# A nanobody against the helical face of a STAS domain

A phenylalanine, flanked by leucines and arginines, marks a largely helical face of a STAS domain-containing protein from Streptomyces. A nanobody directed at this face was changed one edit at a time, and each variant was compared with the parent sequence, the best design up to that point. Every structure and binding effect described here was computed rather than measured.

Target: MSTSEGSFSLISPKPGVLVFSVAGDVDIDNSDLAEEWAERVRLNDGELTVVDLSESTFMSSDFLNILLGLRQDHEDRGRVLVLVASRHAAARSPLETTGLSRFFTIAPDLASALSLGRHRHGGGEELKGAGPPPSAAV

Starting nanobody: QVQLQESGGGLVQAGGSLRLSCAASGSISSNSMLTWYRQAPGKQREWVATMIRGEITIYASSVEGRFTLSRDNAKNTVYLQMNSLKPEDTAVYYCNLRQKGQKYWGQGTQVTVSS

Folding the sequences together gives this model.
């Protein structure tokens, strides 16, 4: 199932997997909408949720707080949350300058995120074609 | 079981300062999130600031540069220092603690900023 509104979309490419995609600017002007979409992620209760930030151009601290809430919700339920942001993505800067990057699992691309989620879950279909690891540090 | 109590609210003129306290009755976990929210009458509750693991702080765009979180671990207390207050900061301020899969709320403290 796939839905979208403004900067946000949510798809389930297969059972137990959610991809929450964020495009453009996310700031105080659309923080109410961002919160609504975070609640949709919560209600779908995926075993793996990927937050794809590849097309984000700006993320305010208001959105970072929403992401922290999602991380905590997933951790409380034993679920996996992975952010997608390449090394050069706009999303990296606010995560790094706040010191929050160490609290998230961050993959460079969607394929890597999906592979990481399956690896951490242990079972299921073997996936190939995961992208290279993020920067030299592994 | 954790009980939270806010204090430090009051009436202040625009441009003034207040320091709010959120005191916990029990230990705050090293893997906790403590968040301040505020709510003006007839409006939705608004996020103000979050302290993660007692060390990392982030602030809403509307208060960044004016509000500062700090903590006193010996007293199990988190403070919100509010400077350069504006009439639009008028609200009831609530603290919320998330730890060990549980959420706790304080009862709130009123902040009123007069012009």
């Amino acid at each position: 199932m796939s839905t979208s509104e403004g900067s946000f979309s949510l798809i389930s490419p297969k059972p137990g997997v959610l991809v929450f995609s964020v495009a453009g600017d996310v700031d105080i002007d659309n923080s109410d909408l961002a919160e609504e979409w975070a609640e949709r992620v919560r209600l779908n209760d995926g075993e793996l949720t990927v937050v794809d930030l590849s097309e984000s151009t700006f993320m305010s601290s208001d959105f970072l707080n929403i992401l922290l809430g999602l991380r905590q919700d997933h951790e409380d339920r034993g679920r996996v949350l992975v952010l997608v942001a390449s090394r050069h993505a706009a999303a990296r800067s606010p995560l790094e300058t706040t010191g929050l990057s160490r609290f998230f699992t961050i993959a460079p691309d969607l394929a890597s995120a999906l592979s990481l989620g399956r690896h951490r879950h242990g079972g299921g279909e073997e996936l190939k074609g995961a992208g290279p690891p993020p920067s030299a540090a592994v | 079981q954790v009980q939270l109590q806010e204090s430090g609210g009051g009436l202040v003129q625009a441009g003034g300062s207040l320091r709010l306290s959120c005191a916990a009755s029990g230990s705050i976990s090293s893997n906790s999130m403590l968040t301040w929210y505020r709510q003006a009458p007839g409006k939705q509750r608004e996020w103000v600031a979050t302290m993660i693991r007692g060390e990392i702080t982030i602030y809403a765009s509307s208060v960044e540069g004016r509000f500062t979180l700090s903590r006193d671990n010996a007293k199990n207390t988190v403070y919100l220092q509010m400077n350069s207050l504006k009439p639009e900061d008028t609200a009831v301020y609530y603290c919320n603690l998330r730890q060990k899969g549980q959420k706790y709320w304080g009862q709130g403290t009123q902040v009123t900023v007069s012009s």

Residues are numbered sequentially along each chain, without an antibody numbering scheme.

## CDR2 and the hydrophobic patch

The binder's Ile56, in CDR2, packed against target Gly99, Leu100 and Phe103. The Ile56Ser variant underperformed in silico. Serine still touched Phe103 and formed a hydrogen bond to target Arg102, but no longer reached Gly99 or Leu100. The new bond probably could not make up for the lost nonpolar surface.

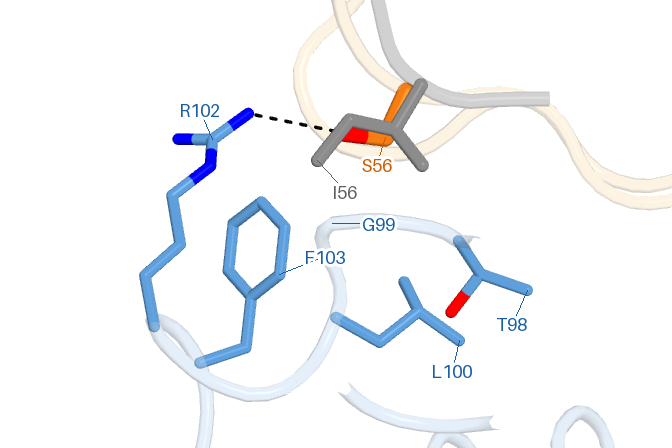
Ile56Ser near target Leu100, Arg102 and Phe103, with the old side chain in gray, the new one in orange and target residues in blue. In every panel, a dashed line is a polar contact in that particular model; the text follows the consensus of the predictions, so the two can differ.

Ile58Gln changed a nearby CDR2 residue that rested on target Asn65 and Thr98. This variant was predicted to bind far more weakly. It yielded no reliable model of the complex, but the target's leucines lie close by and may make a poor setting for a polar amide.

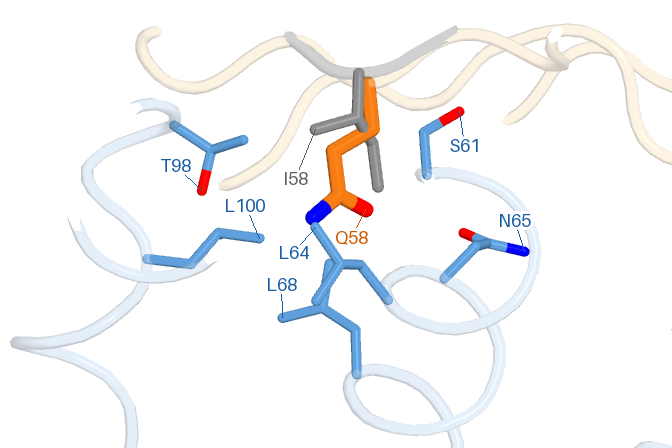
Ile58Gln with target Leu64, Asn65, Leu68 and Thr98.

## CDR3 at Gln72 and Asp73

The binder's Arg98 lay against target Gln72 and formed a salt bridge with Asp73. Arg98Gln underperformed by a wide margin in silico, and its position on the target was uncertain. Glutamine can donate hydrogen bonds, but it is shorter and neutral, so losing the charge pair was a likely cause.

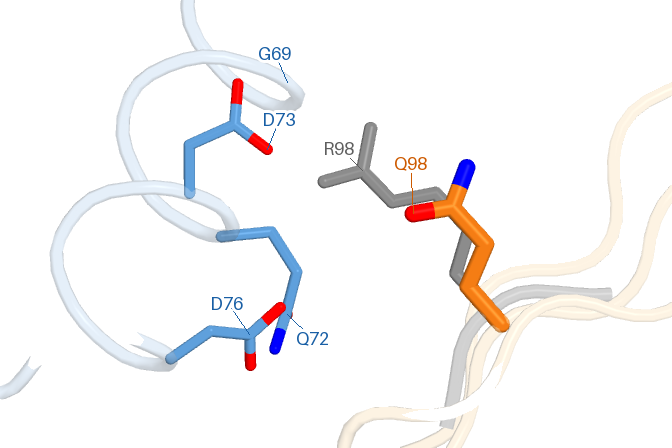
Arg98Gln with target Gly69, Gln72, Asp73 and Asp76.

Arg98Gly removed the side chain that had contacted Gln72 and Asp73 altogether. Predicted binding was much weaker, again without a dependable pose. Taken together, these variants suggested that the position needed arginine's charge, its reach or both.

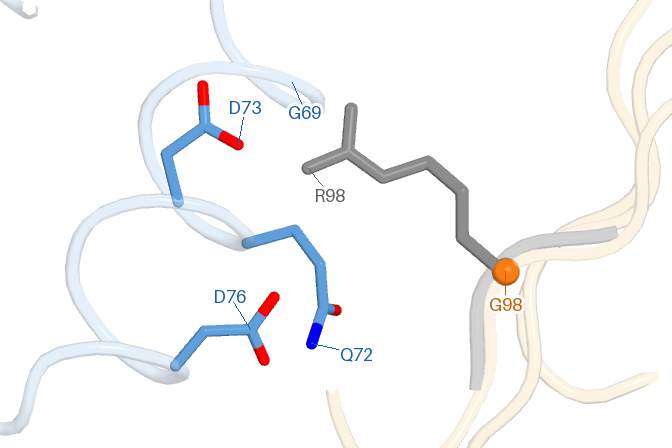
Arg98Gly with target Gln72 and Asp73.

## CDR1 at the rim

In CDR1, the binder's Asn31 only grazed target Glu75. The Asn31Ile variant was predicted to bind more weakly. Isoleucine found no lasting partner, and the binder's Ile56 lost contact with target Leu100. An indirect effect on the loops was possible, but the local contacts did not explain the result.

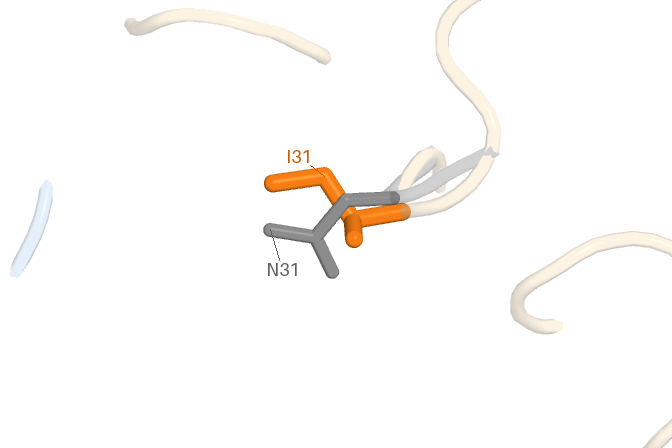
Asn31Ile, with no target residue close enough to be drawn.

## CDR2 among the leucines and arginines

Ile58Asn placed a short amide where the binder's isoleucine had packed on target Asn65 and Thr98. It underperformed the parent sequence in silico. Asparagine made a hydrogen bond to the backbone of target Ser61 but gave up the packing. As with glutamine, a polar group seemed a poor exchange for hydrocarbon here.

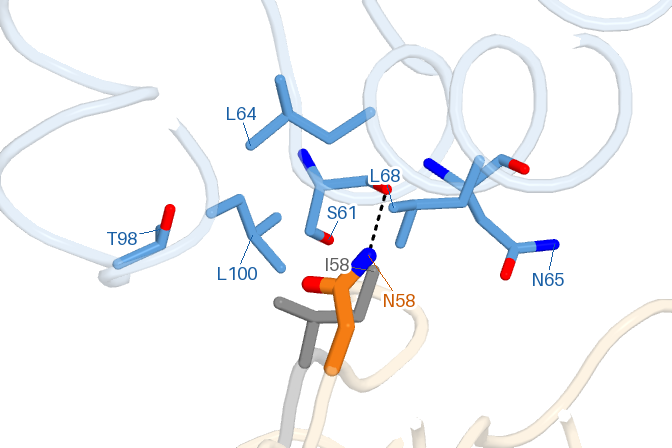
Ile58Asn with target Ser61, Asn65 and Thr98.

The binder's Arg53, also in CDR2, packed on target Phe103 while sitting near the positive charges of Arg71 and Arg102. Arg53Ile outperformed in silico and became the parent sequence. Isoleucine made no persistent target contact, so the gain probably came from relieving repulsion between like charges.

The surrounding interface also adjusted. The binder gained a backbone hydrogen bond between Asn31 and target Gln72, and packing of Gln44 on target Asp32 and Glu55 on target Phe103. Its Ile52 lost contact with target Leu68 and Phe103, and its Ile58 with target Thr98.

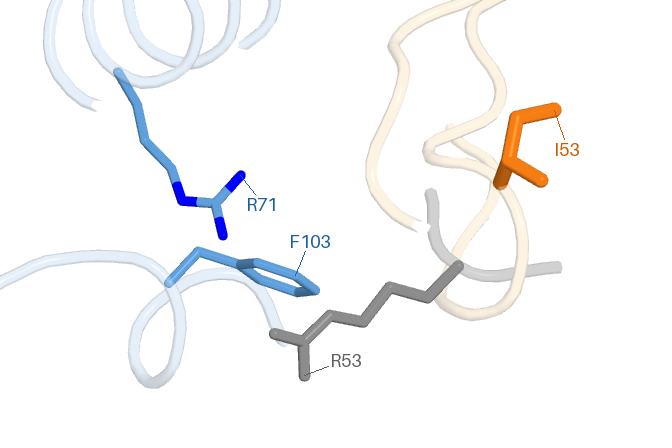
Arg53Ile with target Arg71 and Phe103.

In this parent sequence, the binder's Ile58 touched target Asn65, Leu68 and Leu100. The Ile58Met variant was predicted to bind more tightly and was carried forward together with Arg53Ile. Methionine packed on target Leu64, Asn65 and Leu68, and the binder's Ile52 regained Leu68. Meanwhile, binder Ile56 lost target Leu100, and binder Tyr59 lost a backbone hydrogen bond to target Ser61. Methionine's flexible chain plausibly fitted along the helix while keeping the nonpolar character that both amides lacked.

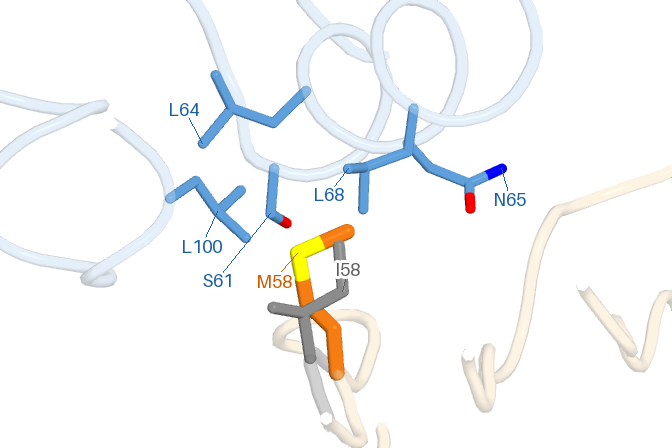
Ile58Met with target Leu64, Asn65, Leu68 and Leu100.

## CDR3 at Glu39 and Arg42

The binder's Lys103 formed a salt bridge with target Glu39 and packed against Arg42, despite their like charges. Lys103Met was predicted to bind far more weakly. Methionine held no stable target contact, although binder Arg98 gained a hydrogen bond to the backbone of target Gly69. Since methionine resembles lysine in shape but lacks its charge, the salt bridge appeared to outweigh any repulsion from Arg42.

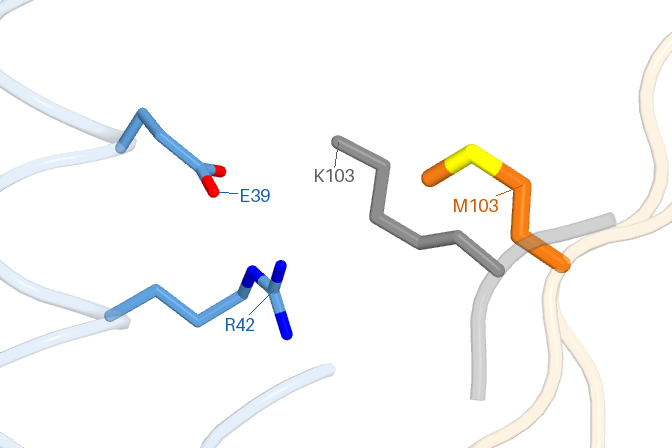
Lys103Met with target Glu39 and Arg42.

## Around Asn65 and Leu68

Thr35Asp altered a CDR1 residue that only brushed target Asn65. The variant greatly underperformed in silico, and no trustworthy pose emerged. So light a contact did not account for the drop, though confining a negative charge near the middle of the interface may have been costly.

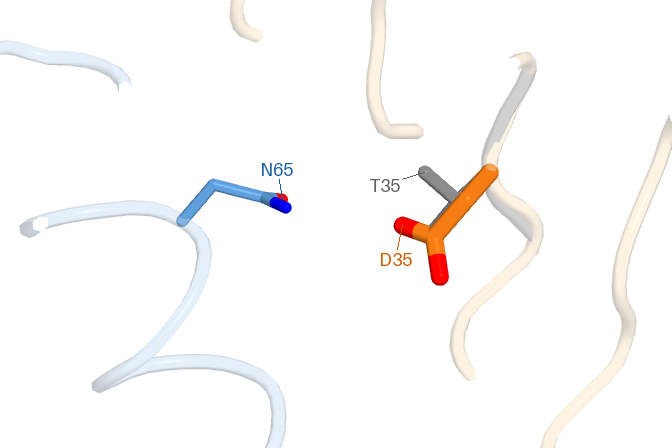
Thr35Asp with target Asn65.

The binder's Ile52, in CDR2, packed against target Leu68 and Phe103. With Ile52Glu, predicted binding became much weaker. The complex could not be modelled with confidence, but a carboxylate beside these hydrophobic residues would probably shed water without adequate compensation, even with target Arg71 nearby.

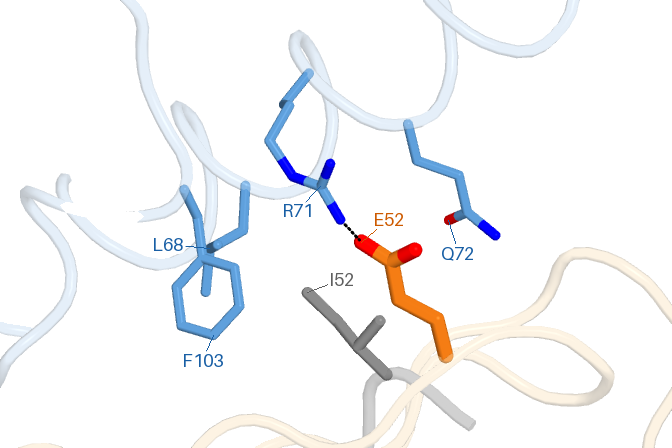
Ile52Glu with target Leu68, Arg71 and Phe103.

Thr50Ser trimmed a methyl group from a CDR2 residue that hydrogen-bonded to target Asn65. The variant performed about the same in silico, and the parent sequence kept its threonine. Serine preserved the bond, and binder Tyr37 gained another to target Glu35. The hydroxyl seemed to be the useful part of this side chain.

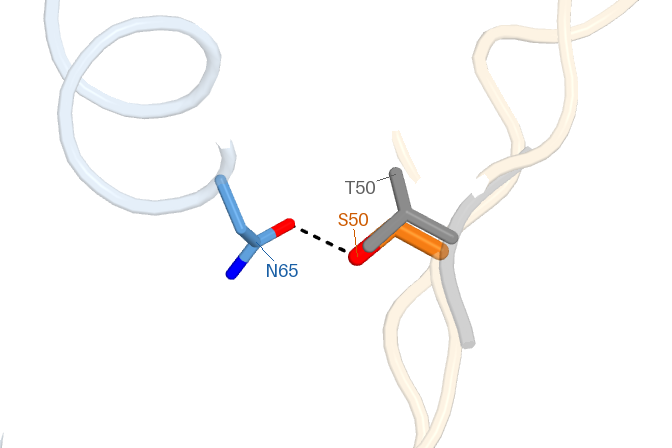
Thr50Ser with target Asn65.

## The charged edge of the site

Lys103Asn put a short, neutral amide in place of the binder's lysine beside target Glu39 and Arg42. It underperformed heavily in silico. Asparagine engaged neither residue, and binder Lys100 lost its backbone hydrogen bond to target Asp76. The binder recovered its Ile56 and Tyr59 contacts and gained the bond from Arg98 to target Gly69, but these apparently could not replace the salt bridge.

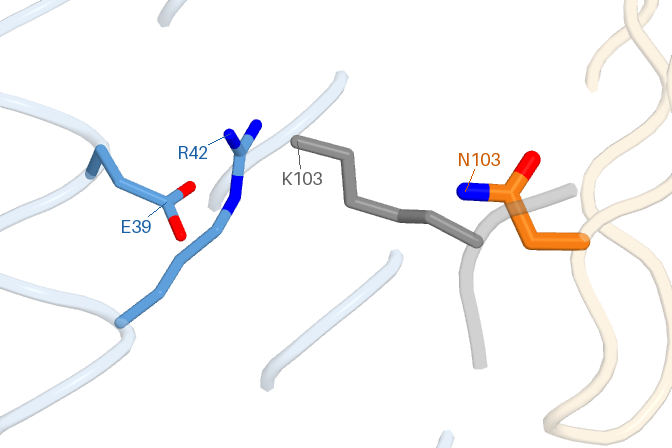
Lys103Asn with target Glu39 and Arg42.

Lys103Leu offered the same two target residues a branched hydrocarbon. This variant was predicted to bind much more weakly and had no well-defined pose. Polar and nonpolar replacements had fared alike, which pointed to lysine's positive charge as the missing feature.

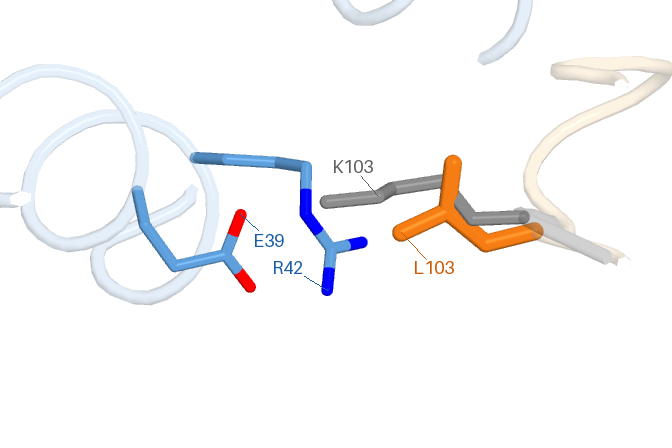
Lys103Leu with target Glu39 and Arg42.

## CDR2 beside the phenylalanine

In the parent sequence, the binder's Ile56 now packed only on target Phe103. The Ile56Ala variant was predicted to bind far more weakly. Alanine still touched the ring, but the nanobody shifted. Its Arg98 left target Gln72 and approached the like-charged Arg42, its Lys100 lost the bond to target Asp76, and its Lys103 stopped packing on Arg42. New hydrogen bonds linked binder Glu55 to target Arg102 and binder Arg98 to target Gly69. Together with the serine variant, this suggested that isoleucine's bulk helped seat the binder.

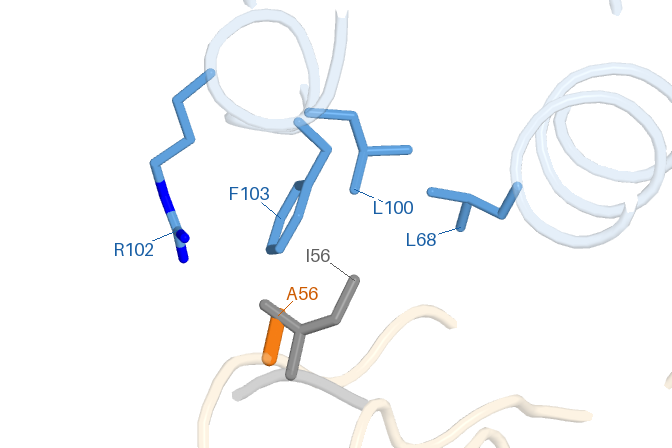
Ile56Ala with target Leu68, Leu100, Arg102 and Phe103.

## What the target asks of a binder

The best design combined Arg53Ile and Ile58Met. It far outperformed the starting nanobody in silico, and its interface was modelled with confidence.

Final nanobody: QVQLQESGGGLVQAGGSLRLSCAASGSISSNSMLTWYRQAPGKQREWVATMIIGEITMYASSVEGRFTLSRDNAKNTVYLQMNSLKPEDTAVYYCNLRQKGQKYWGQGTQVTVSS

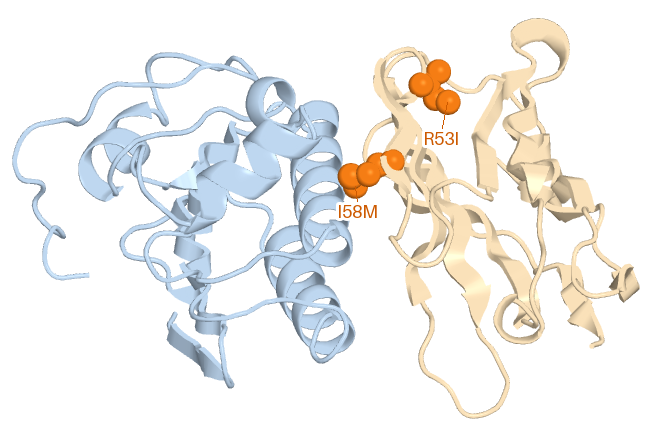
The final complex, with the target in pale blue, the binder in pale orange and the side chains that differ from the start as orange spheres.

The predictions favored substantial nonpolar side chains over target Leu64, Leu68 and Phe103: isoleucine at binder positions 52 and 56, and methionine at 58. Target Asn65 was met by a small hydroxyl side chain at binder position 50 and by the framework's Trp47. Around this core, long positive side chains were preferred at binder Arg98 and Lys103, opposite target Asp73 and Glu39. The binder's Glu55 paired with target Arg102, although no variant tested that bridge.

The predictions disfavored a positive charge at binder position 53, near target Arg71 and Arg102, and acidic side chains at 35 or 52. They also argued against small residues at 56, amides at 58, isoleucine at 31 and neutral replacements at 98 or 103.